Sequence changes in a minibinder against the signal recognition particle 19 kDa protein

The target was the signal recognition particle 19 kDa protein of a Candidatus Bathyarchaeota archaeon.

Target sequence: MADRVLKRPGKALIWPVNIDLTKTAGQGRKIRRELCVATPKLQEISRAAESLGLEYEVHKDASRPNSWWDKTGYIIVDKRHNSKRKILEMLASEIKRLRSA

Starting binder sequence: MKFRILYADSKENEVGEFPYTEFFIELESPKGLVNVDVEQYGEDEFDVFIVDGSAKDVDYEEVAEFVIEQINQ

Predicted starting complex, target first:
């Protein structure tokens, strides 16, 4: 009966680099490059989150620990029943859609 | 599928009041290397990413299950 259930829904910390096709995995990209977008801006990510109906908070001018000099900001998203991987894919896909609208 | 850890490292992070641990794991598998990033936000909350340098035909769920098991040991 060792049932593998989702634990409490948590939050995900989303950096622009996580979905940036111009970056390497070592720089912080977390999904395959073909699913990413070029040079995503924090506002594009928050607009995508809004469009998808995700609950989110925007944190401007913050830096990733490994890139303290690069103040890209981040958002925190309520994961609900999604993995961070799925959320990143959804955000990147929505940004692509919004860019071509 | 059989996995073997070739390399593993970790880093503890805190952004605002959002602590998490990152793991950087390289696996050997019958289908080739698998490079895995893991973000742990609590004792039982993990997000797993298969990243660059990885064989393309590996099953994500098998990889995730393996690395989480290793972290919990």
């Amino acid at each position: 009966m060792a049932d593998r259930v989702l634990k409490r829904p948590g939050k995900a910390l989303i950096w622009p680099v996580n979905i940036d096709l111009t970056k390497t995995a070592g720089q912080g990209r977390k999904i395959r490059r073909e699913l990413c977008v070029a040079t995503p801006k924090l506002q594009e990510i928050s607009r995508a989150a809004e469009s998808l109906g995700l609950e989110y908070e925007v944190h401007k001018d913050a830096s990733r620990p490994n890139s303290w000099w690069d103040k890209t900001g981040y958002i925190i998203v309520d994961k609900r029943h999604n993995s961070k991987r799925k959320i990143l894919e959804m955000l990147a896909s929505e940004i692509k859609r919004l860019r071509s609208a | 599928m059989k996995f073997r850890i070739l390399y593993a490292d970790s880093k503890e992070n805190e952004v605002g009041e959002f602590p998490y641990t990152e793991f950087f794991i390289e696996l050997e598998s019958p289908k080739g290397l698998v490079n895995v990033d893991v973000e742990q936000y609590g004792e039982d909350e993990f997000d797993v990413f298969i990243v660059d340098g990885s064989a393309k035909d590996v099953d994500y769920e098998e990889v995730a299950e393996f690395v989480i098991e290793q972290i919990n040991q």

All structures and effects reported here came from computational prediction, and none was measured.

Following p.Phe18Glu and p.Tyr60Ala, predicted binding was greatly reduced. In the binder, Phe18 of the second strand had packed against target Lys11, Ala12 and Leu13, and Tyr60 of the helix against target Arg85. The variant could not be placed reliably on the target. Losing either aromatic ring might have been responsible, and the starting design remained the parent sequence.

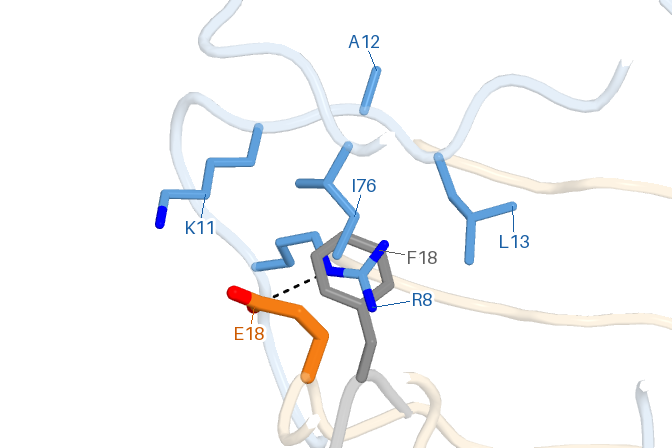
Position 18 in p.Phe18Glu (old side chain gray, new orange), with target Arg8, Lys11, Ala12, Leu13 and Ile76 in blue. Dashes in these pictures mark polar contacts in a single prediction; a bond that most other predictions lack is treated as absent in the text.

It seemed from the prediction that p.Ser29Thr was favorable to binding, and this variant became the parent sequence. Neither residue at this loop position touched the target consistently, so the effect was presumably indirect. Binder Glu39 gained a salt bridge to target Lys30, and binder Val51 and Gly53 formed backbone hydrogen bonds to target Arg29 and Arg32, respectively. Binder Tyr20 lost contact with target Leu13, as did binder Asp52 with target Ala25.

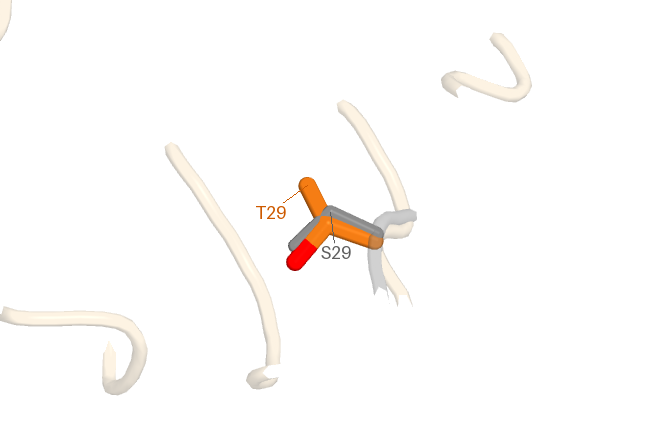
The p.Ser29Thr site, with the old binder overlaid on the new pose and no target residue near enough to draw.

When p.Asp47Thr and p.Val51Glu were made, the binder was predicted to bind far worse, and both were discarded. On its fourth strand, Asp47 had formed a salt bridge with target Lys79 and a hydrogen bond to the backbone of target Lys84, while Val51 had packed against target Ala25 and Lys30. No dependable pose emerged. Removing a paired charge and putting a charge into a packing site were both plausible causes.

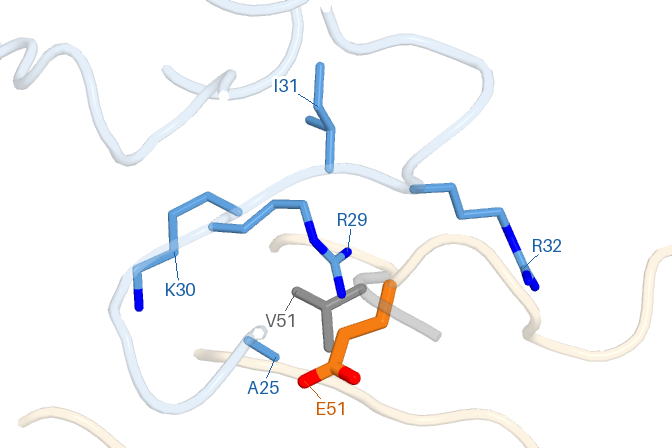
The p.Val51Glu site, overlaid on the earlier pose, with target Ala25, Arg29, Lys30, Ile31 and Arg32.

The predicted verdict on p.Phe49Met with p.Asn72Lys was improved binding, and both entered the parent sequence. Binder Met49 kept the packing of phenylalanine against target Lys30, Lys84 and Arg85 but no longer reached target Leu88. Position 72, in the binder helix, made no stable contact before or after. Binder Tyr20 returned to target Leu13, and Asp37 packed against target Lys30 as Glu39 lost its bridge there. A flexible hydrophobic residue apparently sufficed at position 49, although neither change could be credited alone.

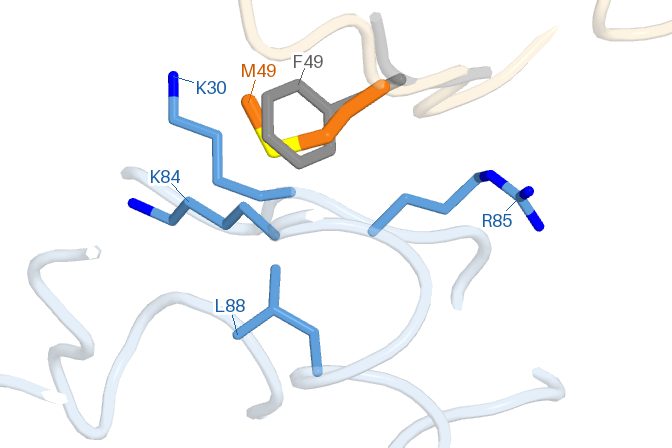
The p.Phe49Met site with target Lys30, Lys84, Arg85 and Leu88.

Following p.Asn13Ile and p.Asp52Ser, modelled binding fell sharply, and the parent sequence was kept. Binder Asn13, on the first strand, had rested against target Pro65, and binder Asp52, on the fourth, had paired with target Arg29. Serine could not supply that negative charge, but without a reliable pose the contribution of each change remained unknown.

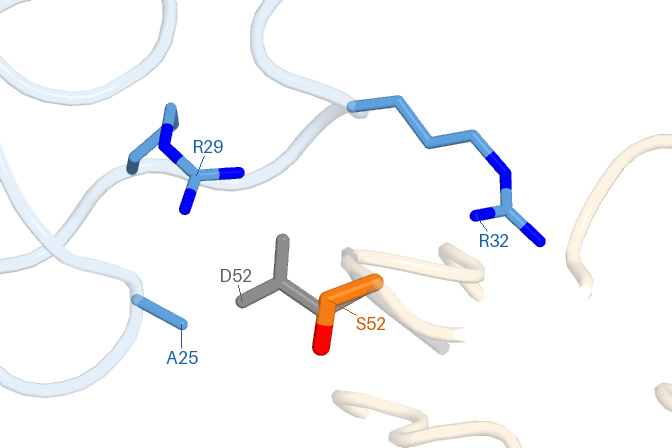
The p.Asp52Ser site, overlaid on the earlier pose, with target Ala25, Arg29 and Arg32.

In the parent sequence, p.Phe18Leu with p.Ala55Ser appeared highly unfavorable to predicted binding and was rejected. Binder Phe18 had covered target Arg8, Lys11, Ala12 and Leu13, whereas leucine reached only Arg8. In a binder loop, Ser55 hydrogen-bonded to and packed against target Arg32, which Ala55 had bound through its backbone, but Gly53 lost its bond to that arginine. The reduced packing suggested that position 18 needed a broad ring as well as hydrophobicity, though this was not tested alone.

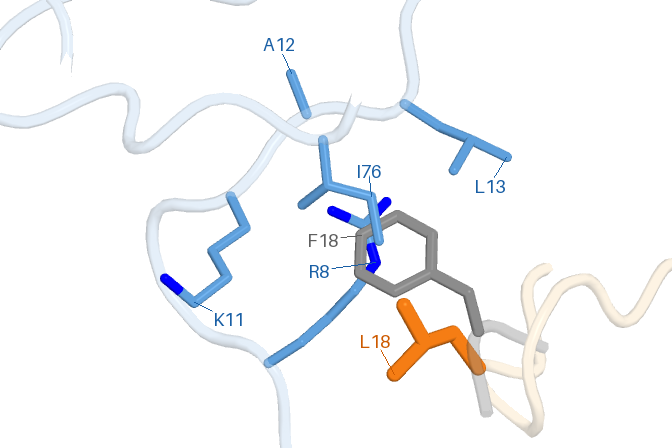
The p.Phe18Leu site with target Arg8, Lys11, Ala12, Leu13 and Ile76.

With p.Glu17Gln and p.Asp47Ser, the binder was expected to bind much worse, so neither was retained. Binder Glu17, in a loop, had formed a salt bridge with target Arg8, whereas glutamine only grazed target Val5 and Leu6. Binder Ser47 still packed against target Lys84 but lacked the hydrogen bond to its backbone and the bridge to target Lys79. Each change removed a negative charge facing a basic residue, which probably weakened the attraction.

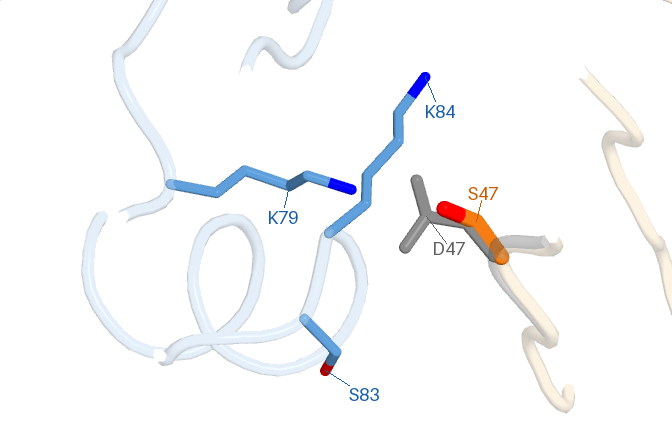
The p.Asp47Ser site with target Lys79, Ser83 and Lys84.

For p.Glu17Gln with p.Glu22Lys, the computed verdict was greatly worsened binding, and the parent sequence stood. Besides neutralizing the partner of target Arg8, the variant reversed the charge of binder Glu22, a second-strand residue that had paired with target Lys30. No trustworthy pose was obtained, and repulsion between the lysines was a possible reason.

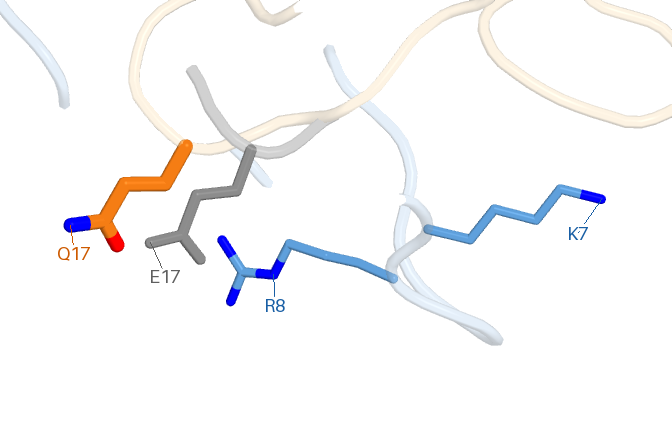
The p.Glu17Gln site with target Lys7 and Arg8.

Following p.Gly16Val, predicted binding was strongly reduced, and glycine was kept. This binder loop residue had lightly touched target Tyr74, whereas valine made no lasting contact. The pose shifted, separating binder Val15 from target Trp15 and Pro65, and binder Glu45 from target Lys79. The branched side chain may have altered the loop enough to unseat its neighbor.

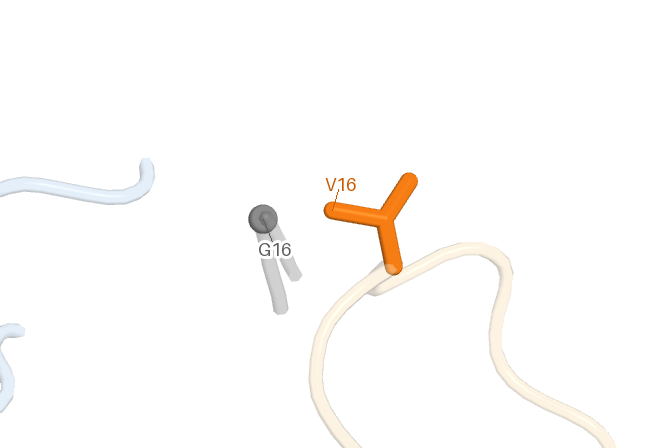
The p.Gly16Val site, with the old binder overlaid on the new pose and no target residue within drawing range.

The combination of p.Glu14Lys and p.Glu39Met seemed very unfavorable to modelled binding and was dropped. Binder Glu39, on the third strand, had packed against target Lys84 and formed a salt bridge with it. The variant adopted a different pose, in which Met39 merely brushed target Pro65 and binder Lys14 lacked the faint contact that Glu14 had made with that proline. Both changes made the binder less negative, which probably suited this basic surface poorly.

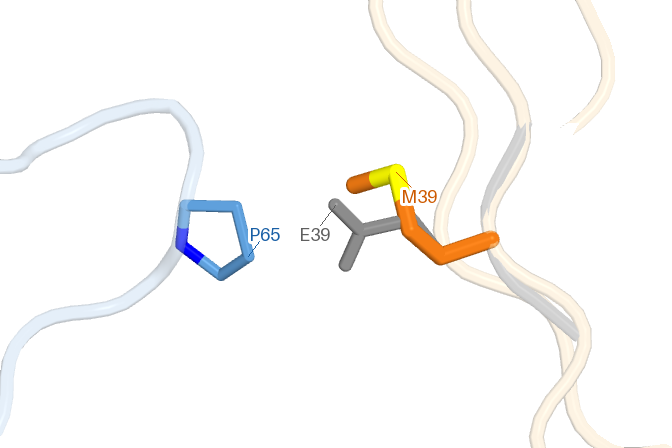
The p.Glu39Met site, with the old binder overlaid on the new pose, and target Pro65.

Once p.Val15Gln and p.Glu22Leu were introduced, the binder was predicted to bind far worse, and neither was carried forward. Binder Val15, on the first strand, had nestled among target Leu13, Trp15, Pro65 and Tyr74, a largely nonpolar patch that would be expected to disfavor an amide. Leucine at position 22 could not replace the salt bridge to target Lys30. The pose was too uncertain to distinguish these explanations.

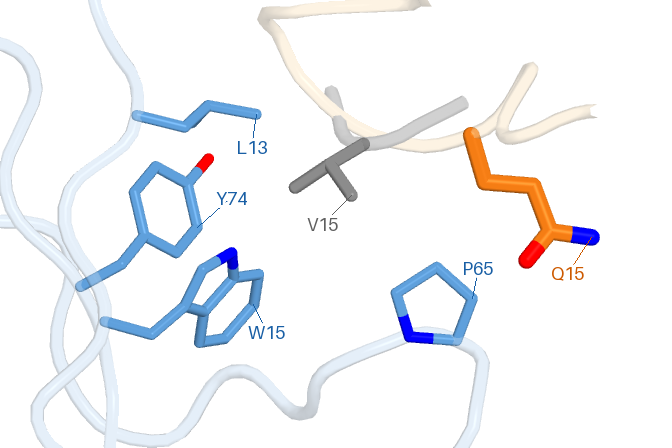
The p.Val15Gln site, overlaid on the earlier pose, with target Leu13, Trp15, Pro65 and Tyr74.

The verdict on p.Thr21Ile was that predicted binding held about steady, and the parent sequence was left as it was. Although position 21 lay on the second strand between binder residues that touched the target, neither threonine nor isoleucine did so consistently. This fitted the alternating direction of side chains along a strand.

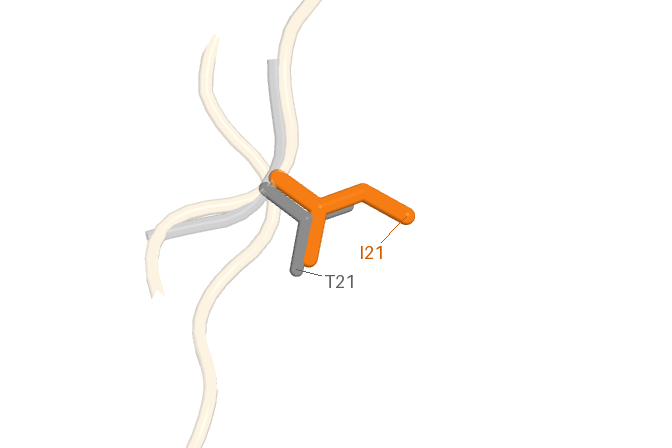
The p.Thr21Ile site, with no target residue close enough to show.

Following p.Gly16Pro and p.Glu17Phe, computed binding was essentially unaltered, and the changes were not adopted. Binder Pro16 made no stable contact, and Phe17 exchanged the bridge to target Arg8 for glancing contacts with target Leu6 and Arg8. Binder Val15 lost target Trp15 but kept Pro65, and binder Glu45 lost target Lys79. Thus neither Gly16 nor the charge of Glu17 appeared essential, at least in this pairing, which pointed toward the changes at positions 47 and 22 in the earlier p.Glu17Gln variants.

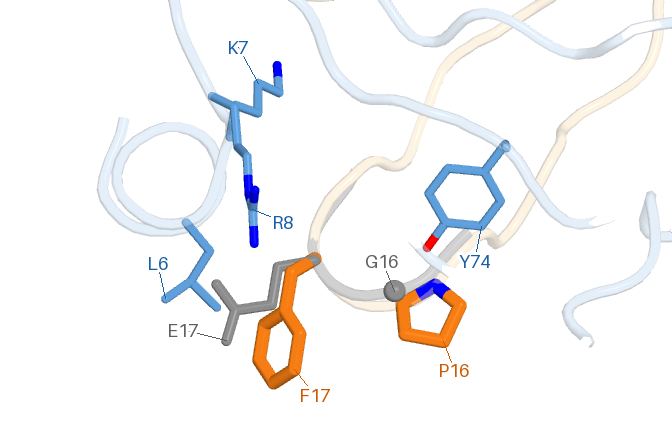
The p.Gly16Pro and p.Glu17Phe sites with target Leu6, Lys7, Arg8 and Tyr74.

It appeared that p.Val48Leu with p.Lys56Leu was unfavorable to predicted binding, and the variant was set aside. Binder position 48 only skimmed target Arg85 with either residue. Loop residue Leu56 packed against target Arg32, removing the like-charge approach of Lys56, but the backbone hydrogen bonds from binder Gly53 and Ala55 to that arginine disappeared. Their loss may have outweighed any relief of repulsion.

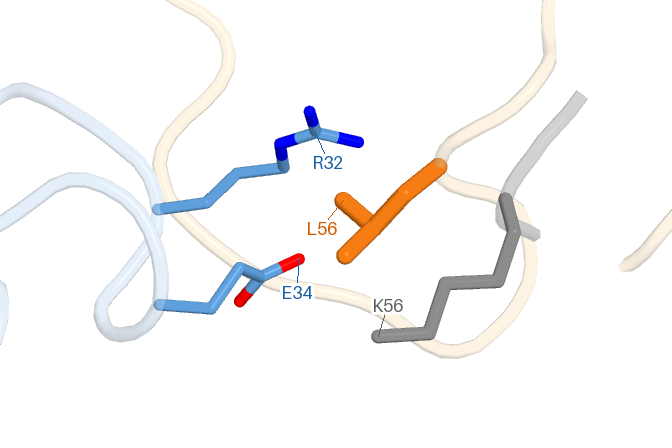
The p.Lys56Leu site with target Arg32 and Glu34.

When p.Pro19Glu and p.Met49Phe were made, the binder was predicted to bind better, and this variant became the parent sequence. The restored binder Phe49 reached target Leu88 again while still packing against Lys30, Lys84 and Arg85. Position 19 made no persistent contact, although glutamate may have regularized the second strand or added useful negative charge. Since both exchanges at position 49 had accompanied gains, each alongside another change, neither residue was shown to be superior.

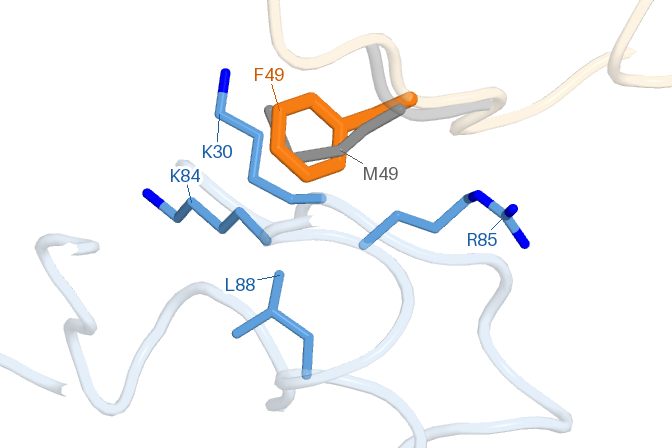
The p.Met49Phe site with target Lys30, Lys84, Arg85 and Leu88.

The modelled verdict on p.Glu14Gly with p.Gln40Pro was markedly worsened binding, and both were rejected. Binder Gly14 grazed target Leu13 as well as Pro65, and Pro40 brushed target Val5 where glutamine had made no regular contact. Binder Tyr20 lost target Leu13, while Glu39 gained a bridge to target Lys30. These contacts explained little, but glycine and proline both tend to destabilize strands and may have weakened the binder's sheet.

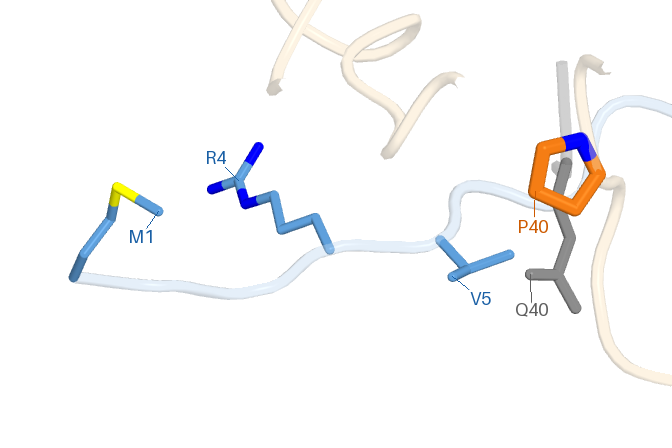
The p.Gln40Pro site with target Met1, Arg4 and Val5.

Following p.Val51Phe, predicted binding dropped steeply, and valine was retained. Binder Phe51 kept the contact with target Ala25 but lost the packing against Lys30 and the backbone hydrogen bond to Arg29. Binder Gly53 and Ala55 also released target Arg32, and new contacts elsewhere did not compensate. The ring was probably too bulky to let this edge of the binder lie close to the target loop.

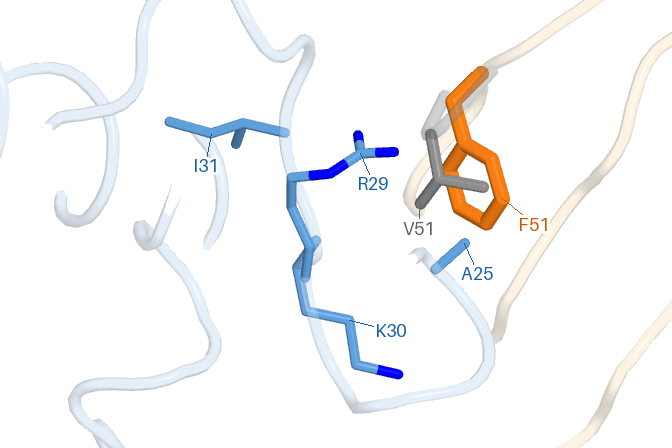
The p.Val51Phe site with target Ala25, Arg29, Lys30 and Ile31.

Placed in the parent sequence, p.Val15Leu seemed highly unfavorable to predicted binding and was not kept. Whereas binder Val15 had packed against target Leu13, Trp15, Pro65 and Tyr74, leucine only grazed Tyr74. The pose shifted, and binder Phe18, Tyr20 and Glu39 lost their packing against target Ile76, Leu13 and Lys84, respectively. Because leucine is also hydrophobic, the site appeared to select for size and shape.

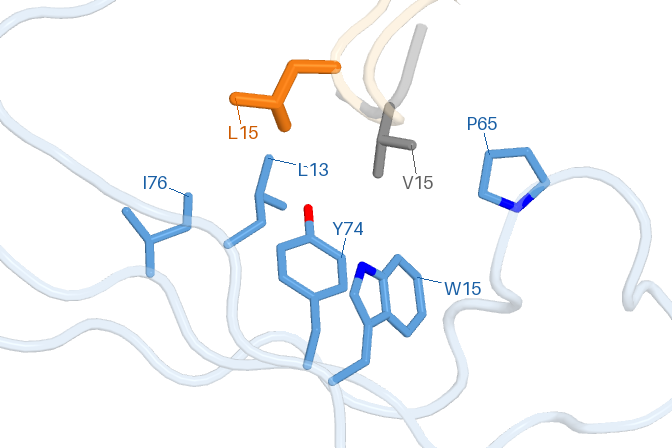
The p.Val15Leu site with target Leu13, Trp15, Pro65, Tyr74 and Ile76.

The best design overall carried p.Pro19Glu, p.Ser29Thr and p.Asn72Lys, with Phe49 restored. It had a confidently modelled interface and was predicted to bind far better than the starting design, although none of these substituted residues made steady contact with the target.

Final binder sequence: MKFRILYADSKENEVGEFEYTEFFIELETPKGLVNVDVEQYGEDEFDVFIVDGSAKDVDYEEVAEFVIEQIKQ

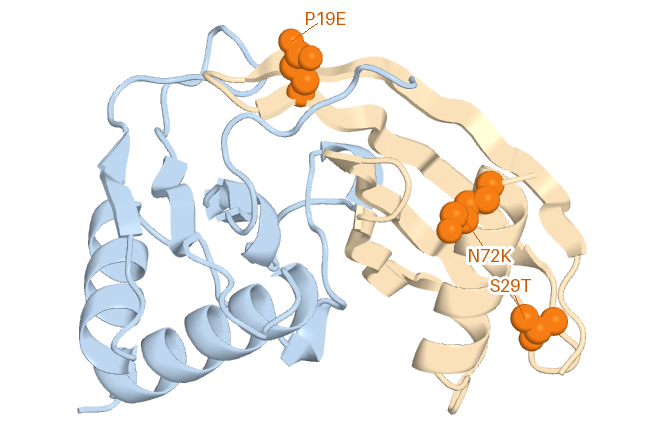
The final complex, with the target pale blue, the binder pale orange and side chains differing from the start shown as orange spheres.

Overall, the predictions favored a binder sheet bearing closely fitted hydrophobic residues among acidic ones. They favored valine at binder position 15, against target Leu13, Trp15, Pro65 and Tyr74, and at position 51, against target Ala25 and Lys30, with backbone hydrogen bonds to target Arg29 and Arg32 preserved. Paired changes, which gave less direct evidence, supported phenylalanine at position 18 over target Lys11 to Leu13, and phenylalanine or methionine at position 49 against target Lys30, Lys84 and Arg85. They also supported carboxylates at binder positions 22, 39, 47 and 52, facing target Lys30, Lys84, Lys79 and Arg29, respectively. The changes to avoid, on these predictions, were enlarging either valine, removing those charges, placing valine at position 16, and probably introducing glycine or proline into the strands.